# Fitting a nanobody to the spore protein SspI

Charged and nonpolar side chains lie close together along the helices of SspI, a small acid-soluble spore protein from Cohnella, and they make different demands on a binder. Covering a nonpolar group releases water favorably, whereas covering a charge is costly unless a partner replaces the lost water. A nanobody has to meet both demands with its three binding loops, CDR1 to CDR3.

The target sequence, possibly one domain of the protein: MKSTMSLREAIIYRVKDNSRDELREVIQDSVGNAEVLLPGLGVLFEMIWTHSPDEDRERMVKVLYEQIHKDDSAKSI

The starting nanobody: QVQLQESGGGLVQAGGSLTLSCAVSGLTSSDYALGWFRQAPGKEREFVAAIRLIGGRTYYTDSVKGRFTISRDNAKNTVFLQMNSLKPEDTAVYYCAALGPGLLRSVRRRENYAYWGQGTQVTVSS

Predicted structure:
């Protein structure tokens, strides 16, 4: 079943047989690395988000919000 | 073109130690992983260890954890595999390999490595 030769398809194919440990490792290896790796992380995040319950989604948003605004809270101490 | 040359193989008694070296040339960025694989007679080439050049994170197959250490010399693009407490089952041809820049490729999968050395024989006698 081939609907497109998209980046999504390429990334999913590349990681589909990875173990949980391998998935953790490829994510870790991409963090803070060259910007060319960001689209791949985006595909993985989209998959995680799409298949997460609302509780997990809210947790992820909370972490993101706090990181974006961490300098605001740090100044109050 | 990325080129890899192993050295340091040989015959060693069980319980002994050996250090393999891999001289690497032709890297176009620091976005590579360098790995060691091994192939025993009649078996498929298997992952042993790898190191990411950015960040220096290391990876090992379970059977060598605590006995083997992968490291590198930043100045010379040389990767080392220090092998301690060697066992007869470590006997194999050891290959150095490079995984080039790319999205989400696991260092543990040999099909992700584009460049390979010629191999060096390690024989561990009992």
């Amino acid at each position: 079943m081939k609907s497109t030769m998209s980046l999504r398809e390429a990334i999913i194919y590349r990681v589909k047989d990875n173990s949980r440990d391998e998935l953790r490792e490829v994510i870790q290896d991409s963090v803070g690395n060259a910007e060319v790796l960001l689209p791949g992380l985006g595909v993985l995040f989209e998959m995680i988000w799409t298949h997460s319950p609302d509780e997990d989604r809210e947790r992820m948003v909370k972490v993101l919000y706090e990181q974006i605004h961490k300098d605001d809270s740090a100044k109050s101490i | 073109q990325v080129q890899l040359q192993e050295s340091g193989g040989g015959l060693v008694q069980a319980g002994g130690s050996l250090t393999l070296s891999c001289a690497v040339s032709g890297l176009t960025s620091s976005d590579y992983a360098l790995g060691w694989f091994r192939q025993a007679p009649g078996k498929e080439r298997e992952f042993v260890a790898a190191i990411r050049l950015i960040g220096g994170r290391t990876y090992y197959t379970d059977s060598v954890k605590g006995r083997f250490t992968i490291s590198r010399d930043n100045a010379k693009n040389t990767v080392f595999l220090q092998m301690n407490s060697l066992k007869p089952e470590d006997t194999a041809v050891y290959y150095c390999a490079a995984l080039g820049p790319g999205l989400l490729r696991s260092v543990r999968r040999r099909e992700n490595y584009a460049y390979w050395g010629q191999g060096t024989q390690v024989t561990v006698s009992s």

All structures and binding outcomes here are predictions, untested by experiment. Numbering runs sequentially along each chain, without an antibody scheme. Substitutions are always in the binder, and each mutant is compared with the parent sequence, the best design so far. The first parent is the starting nanobody, which cannot be placed reliably on the target.

## CDR3 and its neighboring loops

Gly102 to Asp, Leu103 to Gln and Arg105 to Leu, all in CDR3, come out behind in the prediction. The loop gains an acid and loses a base, but neither parent nor mutant has a dependable binding position, so no contact explains the decline.

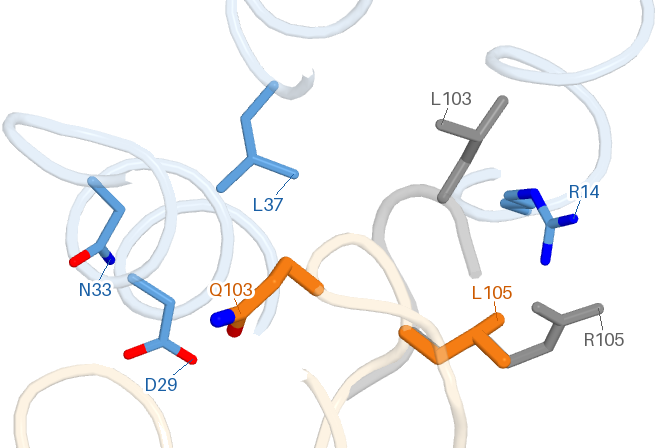
Leu103 to Gln and Arg105 to Leu near target Arg14 and Leu37, with the old binder laid onto the new pose, old side chains in gray, new ones in orange and target residues in blue. Here and below, any dashes link polar atoms that lie close in one sampled model; the description keeps to bonds found in a majority of the models.

Combining Asp31 to Gly in CDR1 with Leu103 to His, Arg105 to Lys and Arg109 to Glu leaves computed binding essentially unchanged. The placement stays uncertain, so even the charge reversal at 109 says little, and the parent is kept.

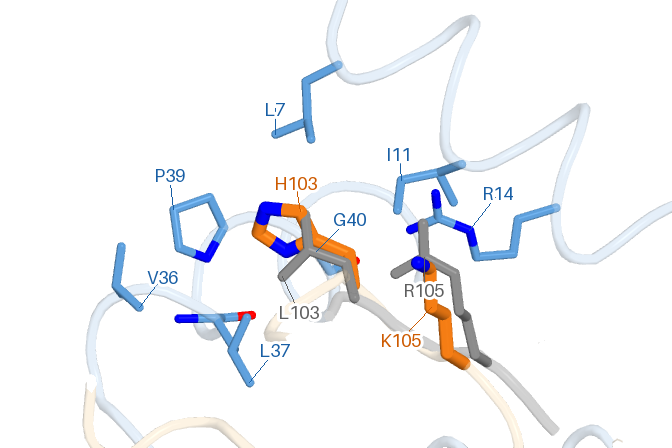
Leu103 to His and Arg105 to Lys, with target Ile11, Arg14 and Leu37.

Leu104 to Trp, Arg108 to Tyr and Arg109 to Gln are disfavored by the calculation. Aromatic rings offer plenty of surface to bury, but no defined interface emerges to use it.

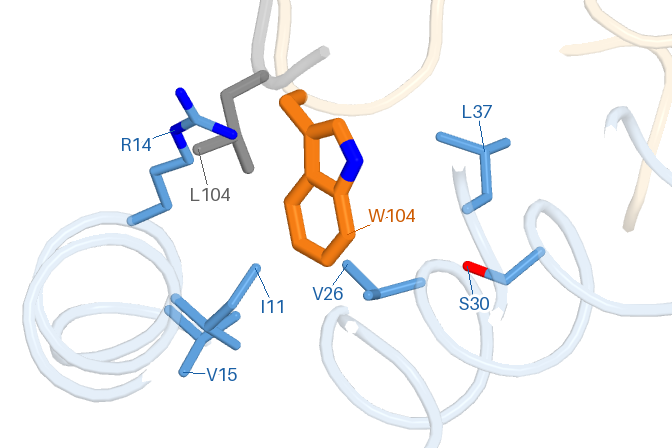
Leu104 to Trp near target Ile11, Val26 and Leu37, with the old binder laid onto the new pose.

With Arg57 to Met in CDR2, plus Gly102 to Leu, Leu103 to Pro and Arg109 to Leu, computed binding goes down. Two positive charges give way to nonpolar groups, and the binder remains unplaced.

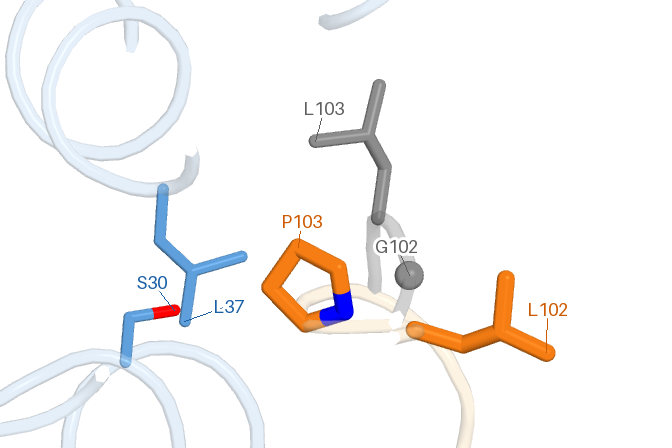
Leu103 to Pro and Gly102 to Leu near target Ser30 and Leu37, with the old binder laid onto the new pose.

Leu103 to Phe, Leu104 to Phe, Arg105 to Leu and Arg109 to Ile are predicted to be damaging. Again there are no trustworthy contacts to interpret, though a greasier CDR3 is evidently not enough in itself.

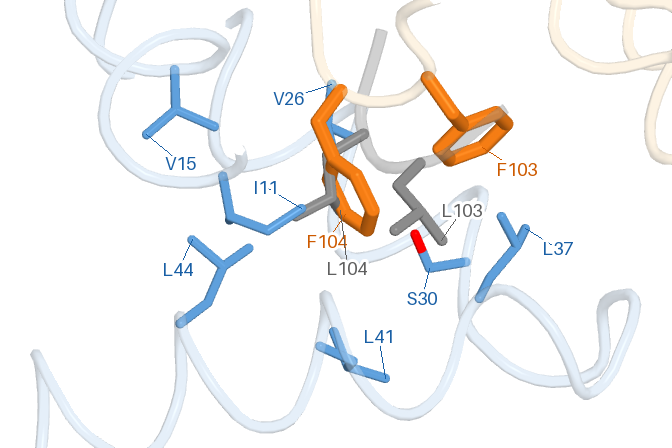
Leu104 to Phe and Leu103 to Phe, with target Ile11, Val26 and Leu37.

Asp31 to Asn, Tyr59 to Ser, Gly102 to His and Leu104 to Pro come out far ahead in the prediction, and this mutant becomes the parent sequence. A defined complex now appears. In CDR3, Pro104 rests against the target's Ile11, Leu37 and Gly40, while His102 grazes Val36 and Leu37. In CDR2, Ser59 hydrogen-bonds to target Glu25. Asn31 makes no lasting contact. Proline's compact ring may both suit the nonpolar patch and stiffen the loop, but the four substitutions share the credit.

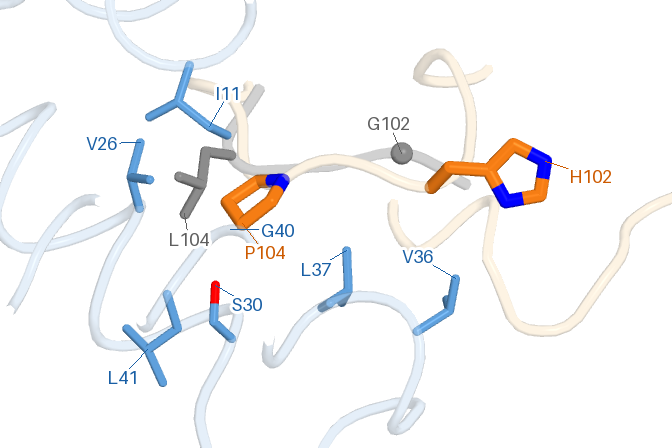
Leu104 to Pro and Gly102 to His, with target Ile11, Val36, Leu37 and Gly40.

## Around the target's Arg14 and Glu22

Computed binding falls steeply with Ser30 to Thr, Arg108 to Lys and Arg109 to Pro, and the defined complex is lost. In the parent, binder Ser30 only brushes target Val36. Arg108, however, forms a salt bridge with target Glu25, and Arg109 forms one with Glu22 while hydrogen-bonding to the backbone of Asp17. Lysine keeps the charge but lacks arginine's broad hydrogen-bonding head, and proline offers neither, so disruption of these pairings is a plausible cause.

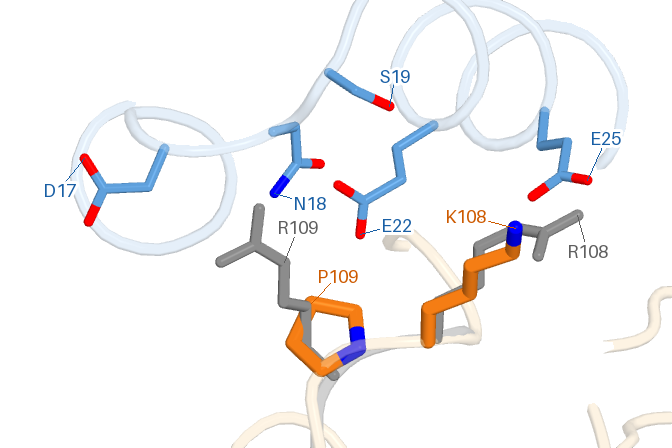
Arg109 to Pro and Arg108 to Lys near target Asp17, Glu22 and Glu25, with the mutant laid onto the earlier design's pose.

Ile54 to Asn, Leu103 to Met and Arg105 to Ser are favored by the calculation, and all three are carried forward. Arg105 had lain against the target's Arg14, placing like charges together. Ser105 hydrogen-bonds to it instead, and binder Pro101 and Asn112 also gain contact with that arginine. Flexible Met103 keeps leucine's contacts with target Ile11 and Arg14 and reaches Ala10. In CDR2, Asn54 trades contact with target Asn33 for a hydrogen bond to the backbone of target Gly32. Some packing against the target's Asp29 and Glu22 is lost. Relief of charge repulsion is a likely contributor, though it is not tested alone.

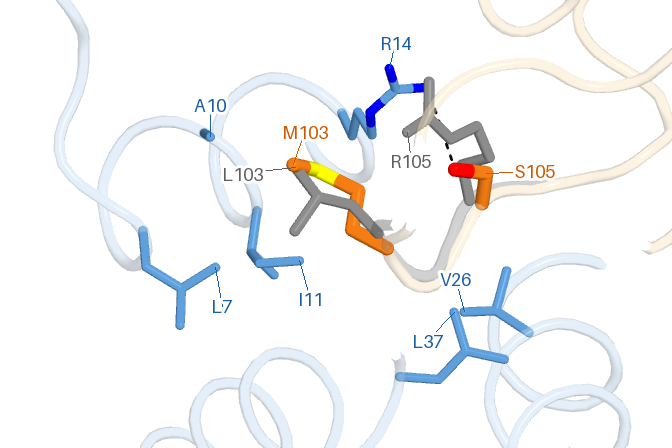
Leu103 to Met and Arg105 to Ser, with target Ala10, Ile11 and Arg14.

Leu34 to Met in CDR1, with Arg110 to Pro and Ala114 to Pro in CDR3, is predicted to be advantageous, giving a new parent sequence. None of these positions holds a steady contact before or after. Elsewhere, binder Asn31 now meets target Asn33, and Pro101 shifts from target Arg14 to Ala34 and Leu37, while Asn54 loses its hydrogen bond and His102 loosens from target Val36. The effect seems indirect, perhaps through prolines restricting the loop's shape.

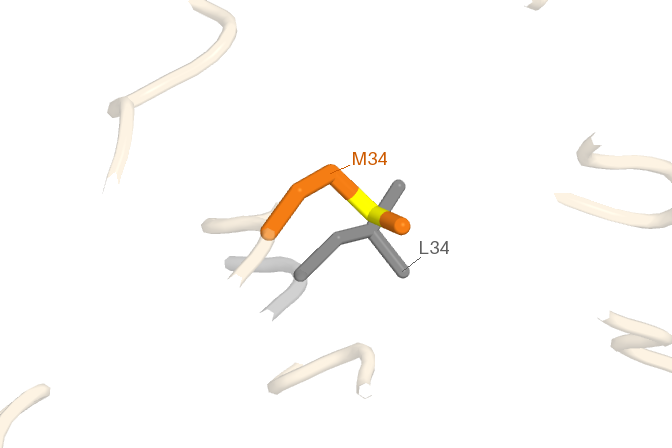
Leu34 to Met, with no target residue close enough to be drawn.

Ser59 to Gly, Ser105 to Leu and Arg109 to Ile come out far behind in the prediction, with no reliable placement. The parent residues bond to the target's Glu25, Arg14 and Glu22, respectively. None of the new side chains can hydrogen-bond, which probably deprives these charges of partners.

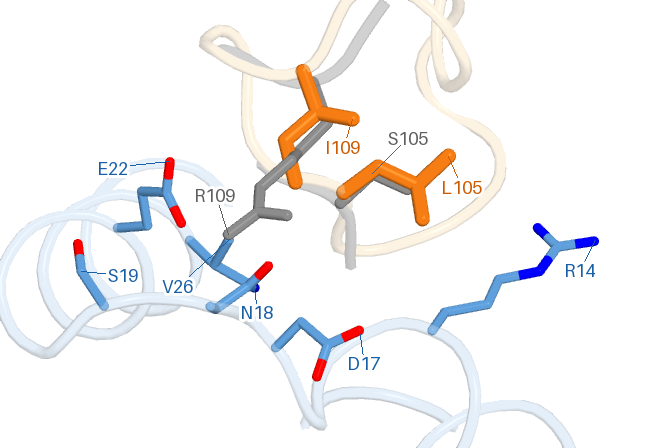
Arg109 to Ile and Ser105 to Leu, with target Arg14, Asp17 and Glu22.

The calculation strongly disfavors Ser59 to Glu, Met103 to Leu and Pro104 to Ala, and no longer settles on a complex. Glu59 would put an acid where serine bonded to target Glu25, and Ala104 offers less surface to target Ile11 and Gly40. Leu103 served in an earlier well-defined complex, making it the least likely culprit.

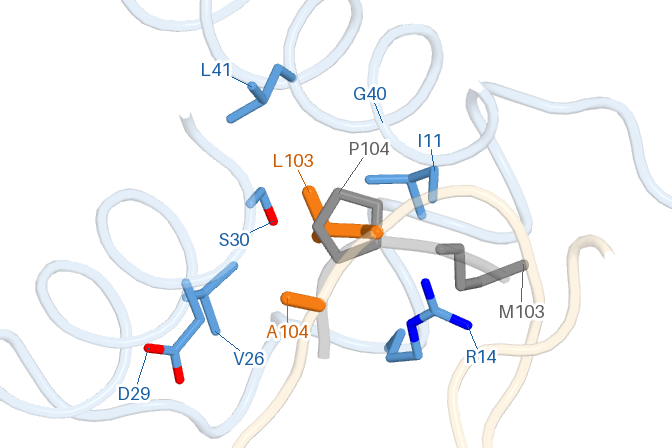
Met103 to Leu and Pro104 to Ala, with target Ile11, Arg14 and Gly40.

## Along the target's Glu25 and Asp29

Arg52 to Phe, His102 to Ile and Asn112 to Val are predicted to be severely damaging, leaving the binding position unresolved. Arg52, in CDR2, had formed salt bridges with both Glu25 and Asp29 of the target, which phenylalanine cannot do. His102 touched the target only lightly. Asn112 lay against target Arg14 and bonded to it through the backbone, an interaction valine could keep in principle. The lost charge is the simplest explanation.

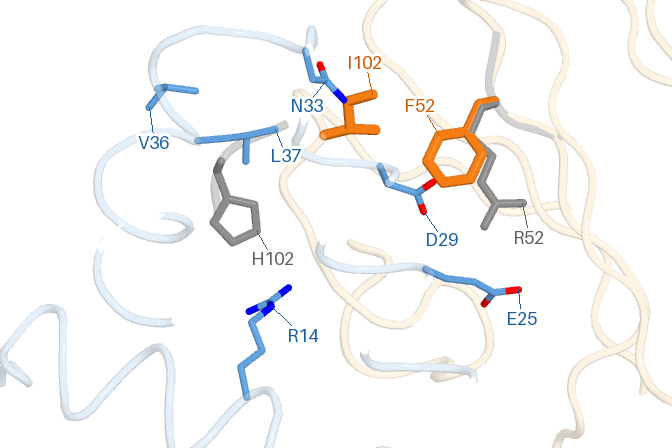
Arg52 to Phe and His102 to Ile near target Glu25, Asp29 and Leu37, with the mutant laid onto the earlier design's pose.

For Arg52 to Thr, Pro104 to Tyr and Ser106 to Trp, computed binding drops sharply and the placement becomes unreliable. The Arg52 salt bridges are again removed, along with the hydroxyl that bonded Ser106 to target Glu22. Two large rings may also crowd places that small residues had filled.

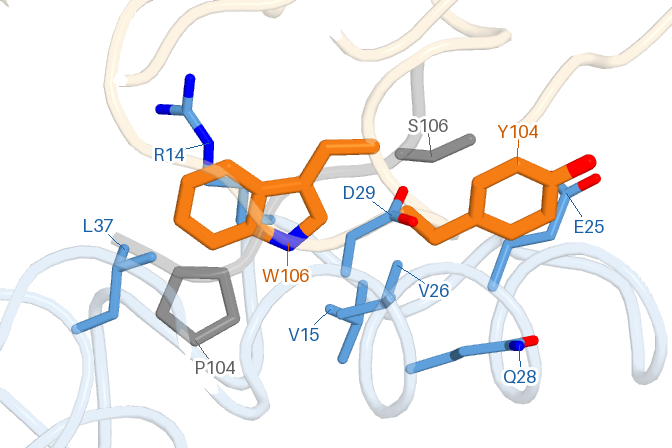
Pro104 to Tyr and Ser106 to Trp near target Arg14, Glu25 and Val26, with the mutant laid onto the earlier design's pose.

Asn31 to Gln, Arg57 to Tyr, Ser59 to Asn and Arg108 to Tyr finish far behind in the prediction, without a credible complex. The substitutions at 31 and 59 stay polar but lengthen side chains that met target Asn33 and Glu25. The tyrosines remove the salt bridges from Arg57 to target Asp29 and from Arg108 to target Glu25, which may matter more, since a neutral ring cannot balance an acid's charge.

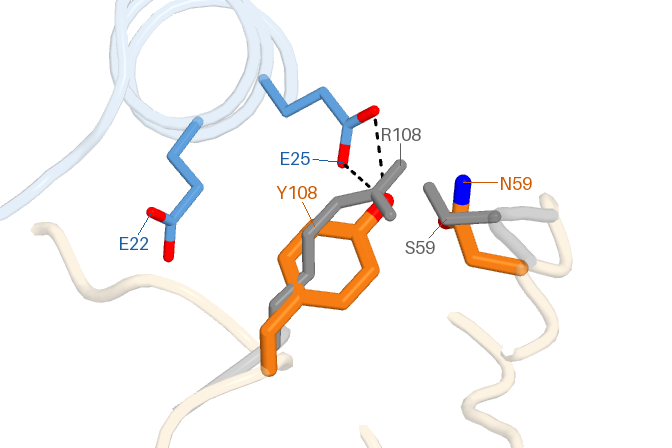
Arg108 to Tyr and Ser59 to Asn, with target Glu22 and Glu25.

Ser59 to Arg, Pro101 to Tyr and Ser105 to Glu lower computed binding, although the complex stays defined. Arg59 lies along target Glu25, hydrogen-bonds to Gln28 and pairs with Asp29. Glu105 forms a salt bridge with target Arg14. Meanwhile Tyr101 keeps target Leu37 but loses Ala34, binder Asn31 leaves target Asn33, and Arg52 gives up its salt bridge to Glu25. Pro104 and Arg52 pick up other contacts. Attractive new charge pairs need not help when they come at the expense of an existing network.

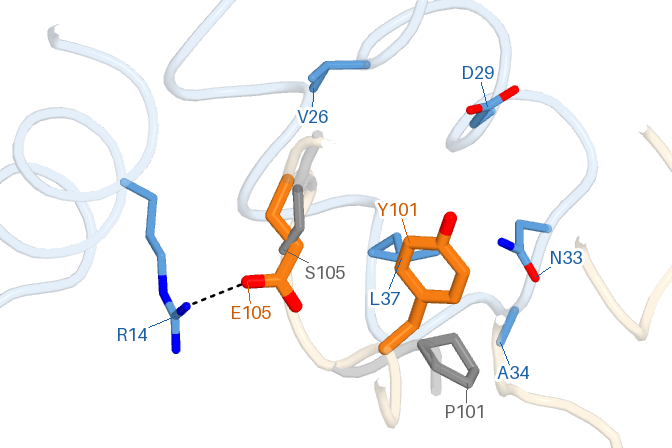
Pro101 to Tyr and Ser105 to Glu, with target Arg14, Ala34 and Leu37.

## CDR3 against the target's Ile11 and Leu37

Pro101 to Asp, Pro104 to Lys and Val107 to Ser are heavily disfavored by the calculation, and the binder cannot be positioned reliably. Val107 had only skimmed target Glu25 and Asp29, but the prolines covered the target's Ala34, Leu37, Ile11 and Gly40. Charges would be costly to bury there, and the loop probably loses rigidity too.

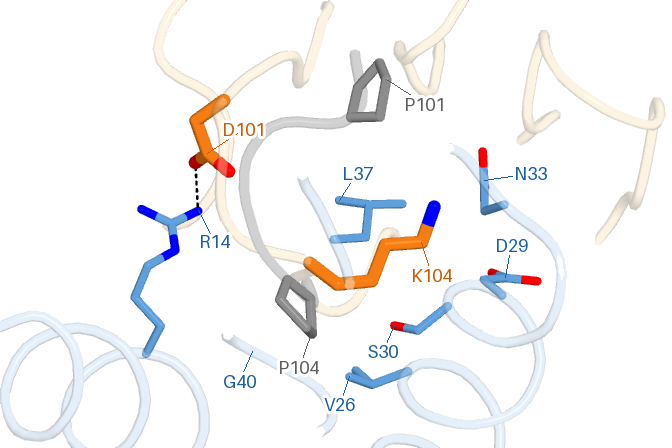
Pro104 to Lys and Pro101 to Asp, with target Arg14, Leu37 and Gly40.

Computed binding goes down a long way with Asn54 to Leu, Ser59 to Gly, Ser105 to Pro and Arg109 to Tyr, and no dependable arrangement remains. Asn54 had no steady contact to lose. The other substitutions remove the serine hydrogen bonds to target Glu25 and Arg14 and the salt bridge to Glu22, again suggesting that these polar links matter collectively.

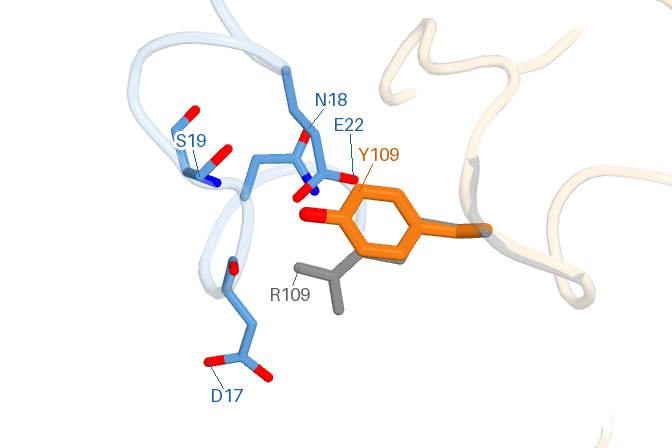
Arg109 to Tyr near target Asp17, Asn18 and Glu22, with the mutant laid onto the earlier design's pose.

His102 to Asp, Pro104 to Leu and Ser105 to Leu are predicted to be very damaging, though the complex remains defined. Asp102 stays marginal, like histidine. Leu104 keeps target Ile11 and Gly40 and adds Val26, and Arg109 gains a hydrogen bond to target Asn18. However, Leu105 touches target Arg14 without serine's hydrogen bond, and Pro101 loses both Ala34 and Leu37. Leucine therefore fits at 104, but these substitutions together seem to unseat the neighboring part of the loop.

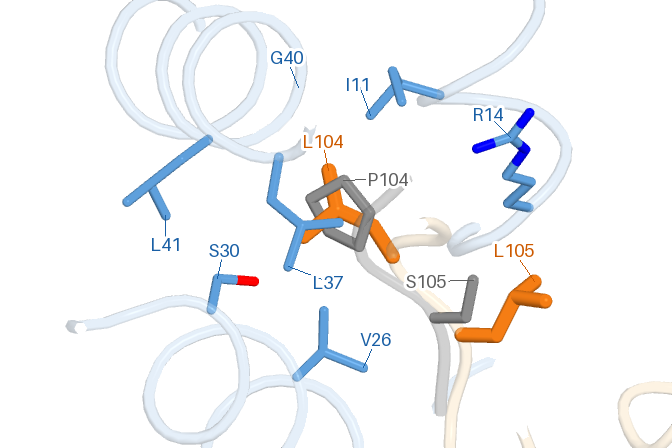
Pro104 to Leu and Ser105 to Leu, with target Ile11, Arg14 and Val26.

## The whole interface

The best design is the parent sequence established by Leu34 to Met, Arg110 to Pro and Ala114 to Pro. It also carries Asn31, Asn54, Ser59, His102, Met103, Pro104 and Ser105 from earlier mutants. It comes out far ahead of the starting nanobody in the prediction, with moderate confidence in its interface.

Its sequence: QVQLQESGGGLVQAGGSLTLSCAVSGLTSSNYAMGWFRQAPGKEREFVAAIRLNGGRTSYTDSVKGRFTISRDNAKNTVFLQMNSLKPEDTAVYYCAALGPHMPSSVRRPENYPYWGQGTQVTVSS

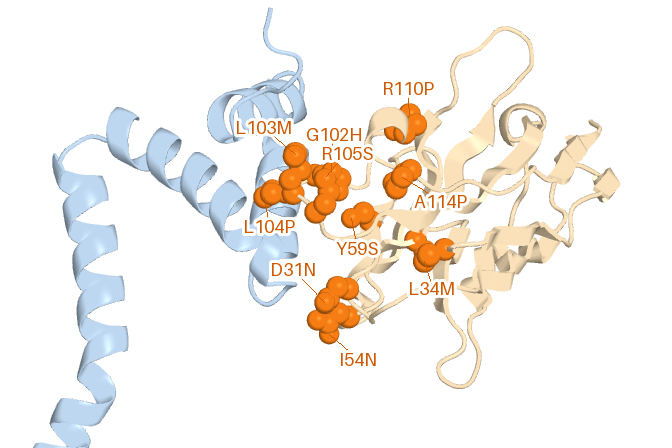
The whole final complex, with the target in pale blue, the binder in pale orange and side chains that differ from the start as orange spheres.

Because substitutions come in groups, the preferences at individual positions are inferences. Along the target's acidic stretch, the predictions favor arginines: binder Arg52 against Glu25 and Asp29, Arg57 against Asp29, Arg108 against Glu25, and Arg109 against Glu22 and the Asp17 backbone. Small hydroxyl side chains complete this network, with Ser59 bonding to target Glu25 and Ser106 to Glu22.

Over the target's Ile11, Ala34, Leu37 and Gly40, the predictions favor modestly sized nonpolar residues, namely Pro101, Met103 and Pro104. Target Arg14 is best served by a small, neutral hydrogen-bonding partner at 105, supported by Asn112, while binder Asn31 meets target Asn33. Prolines at 110 and 114 may help shape the loop.

The calculation disfavors combinations that strip away the interface arginines or serines, or put charges or large rings at 101 and 104. A positive charge beside target Arg14, or a negative one beside Glu25, also appears best avoided.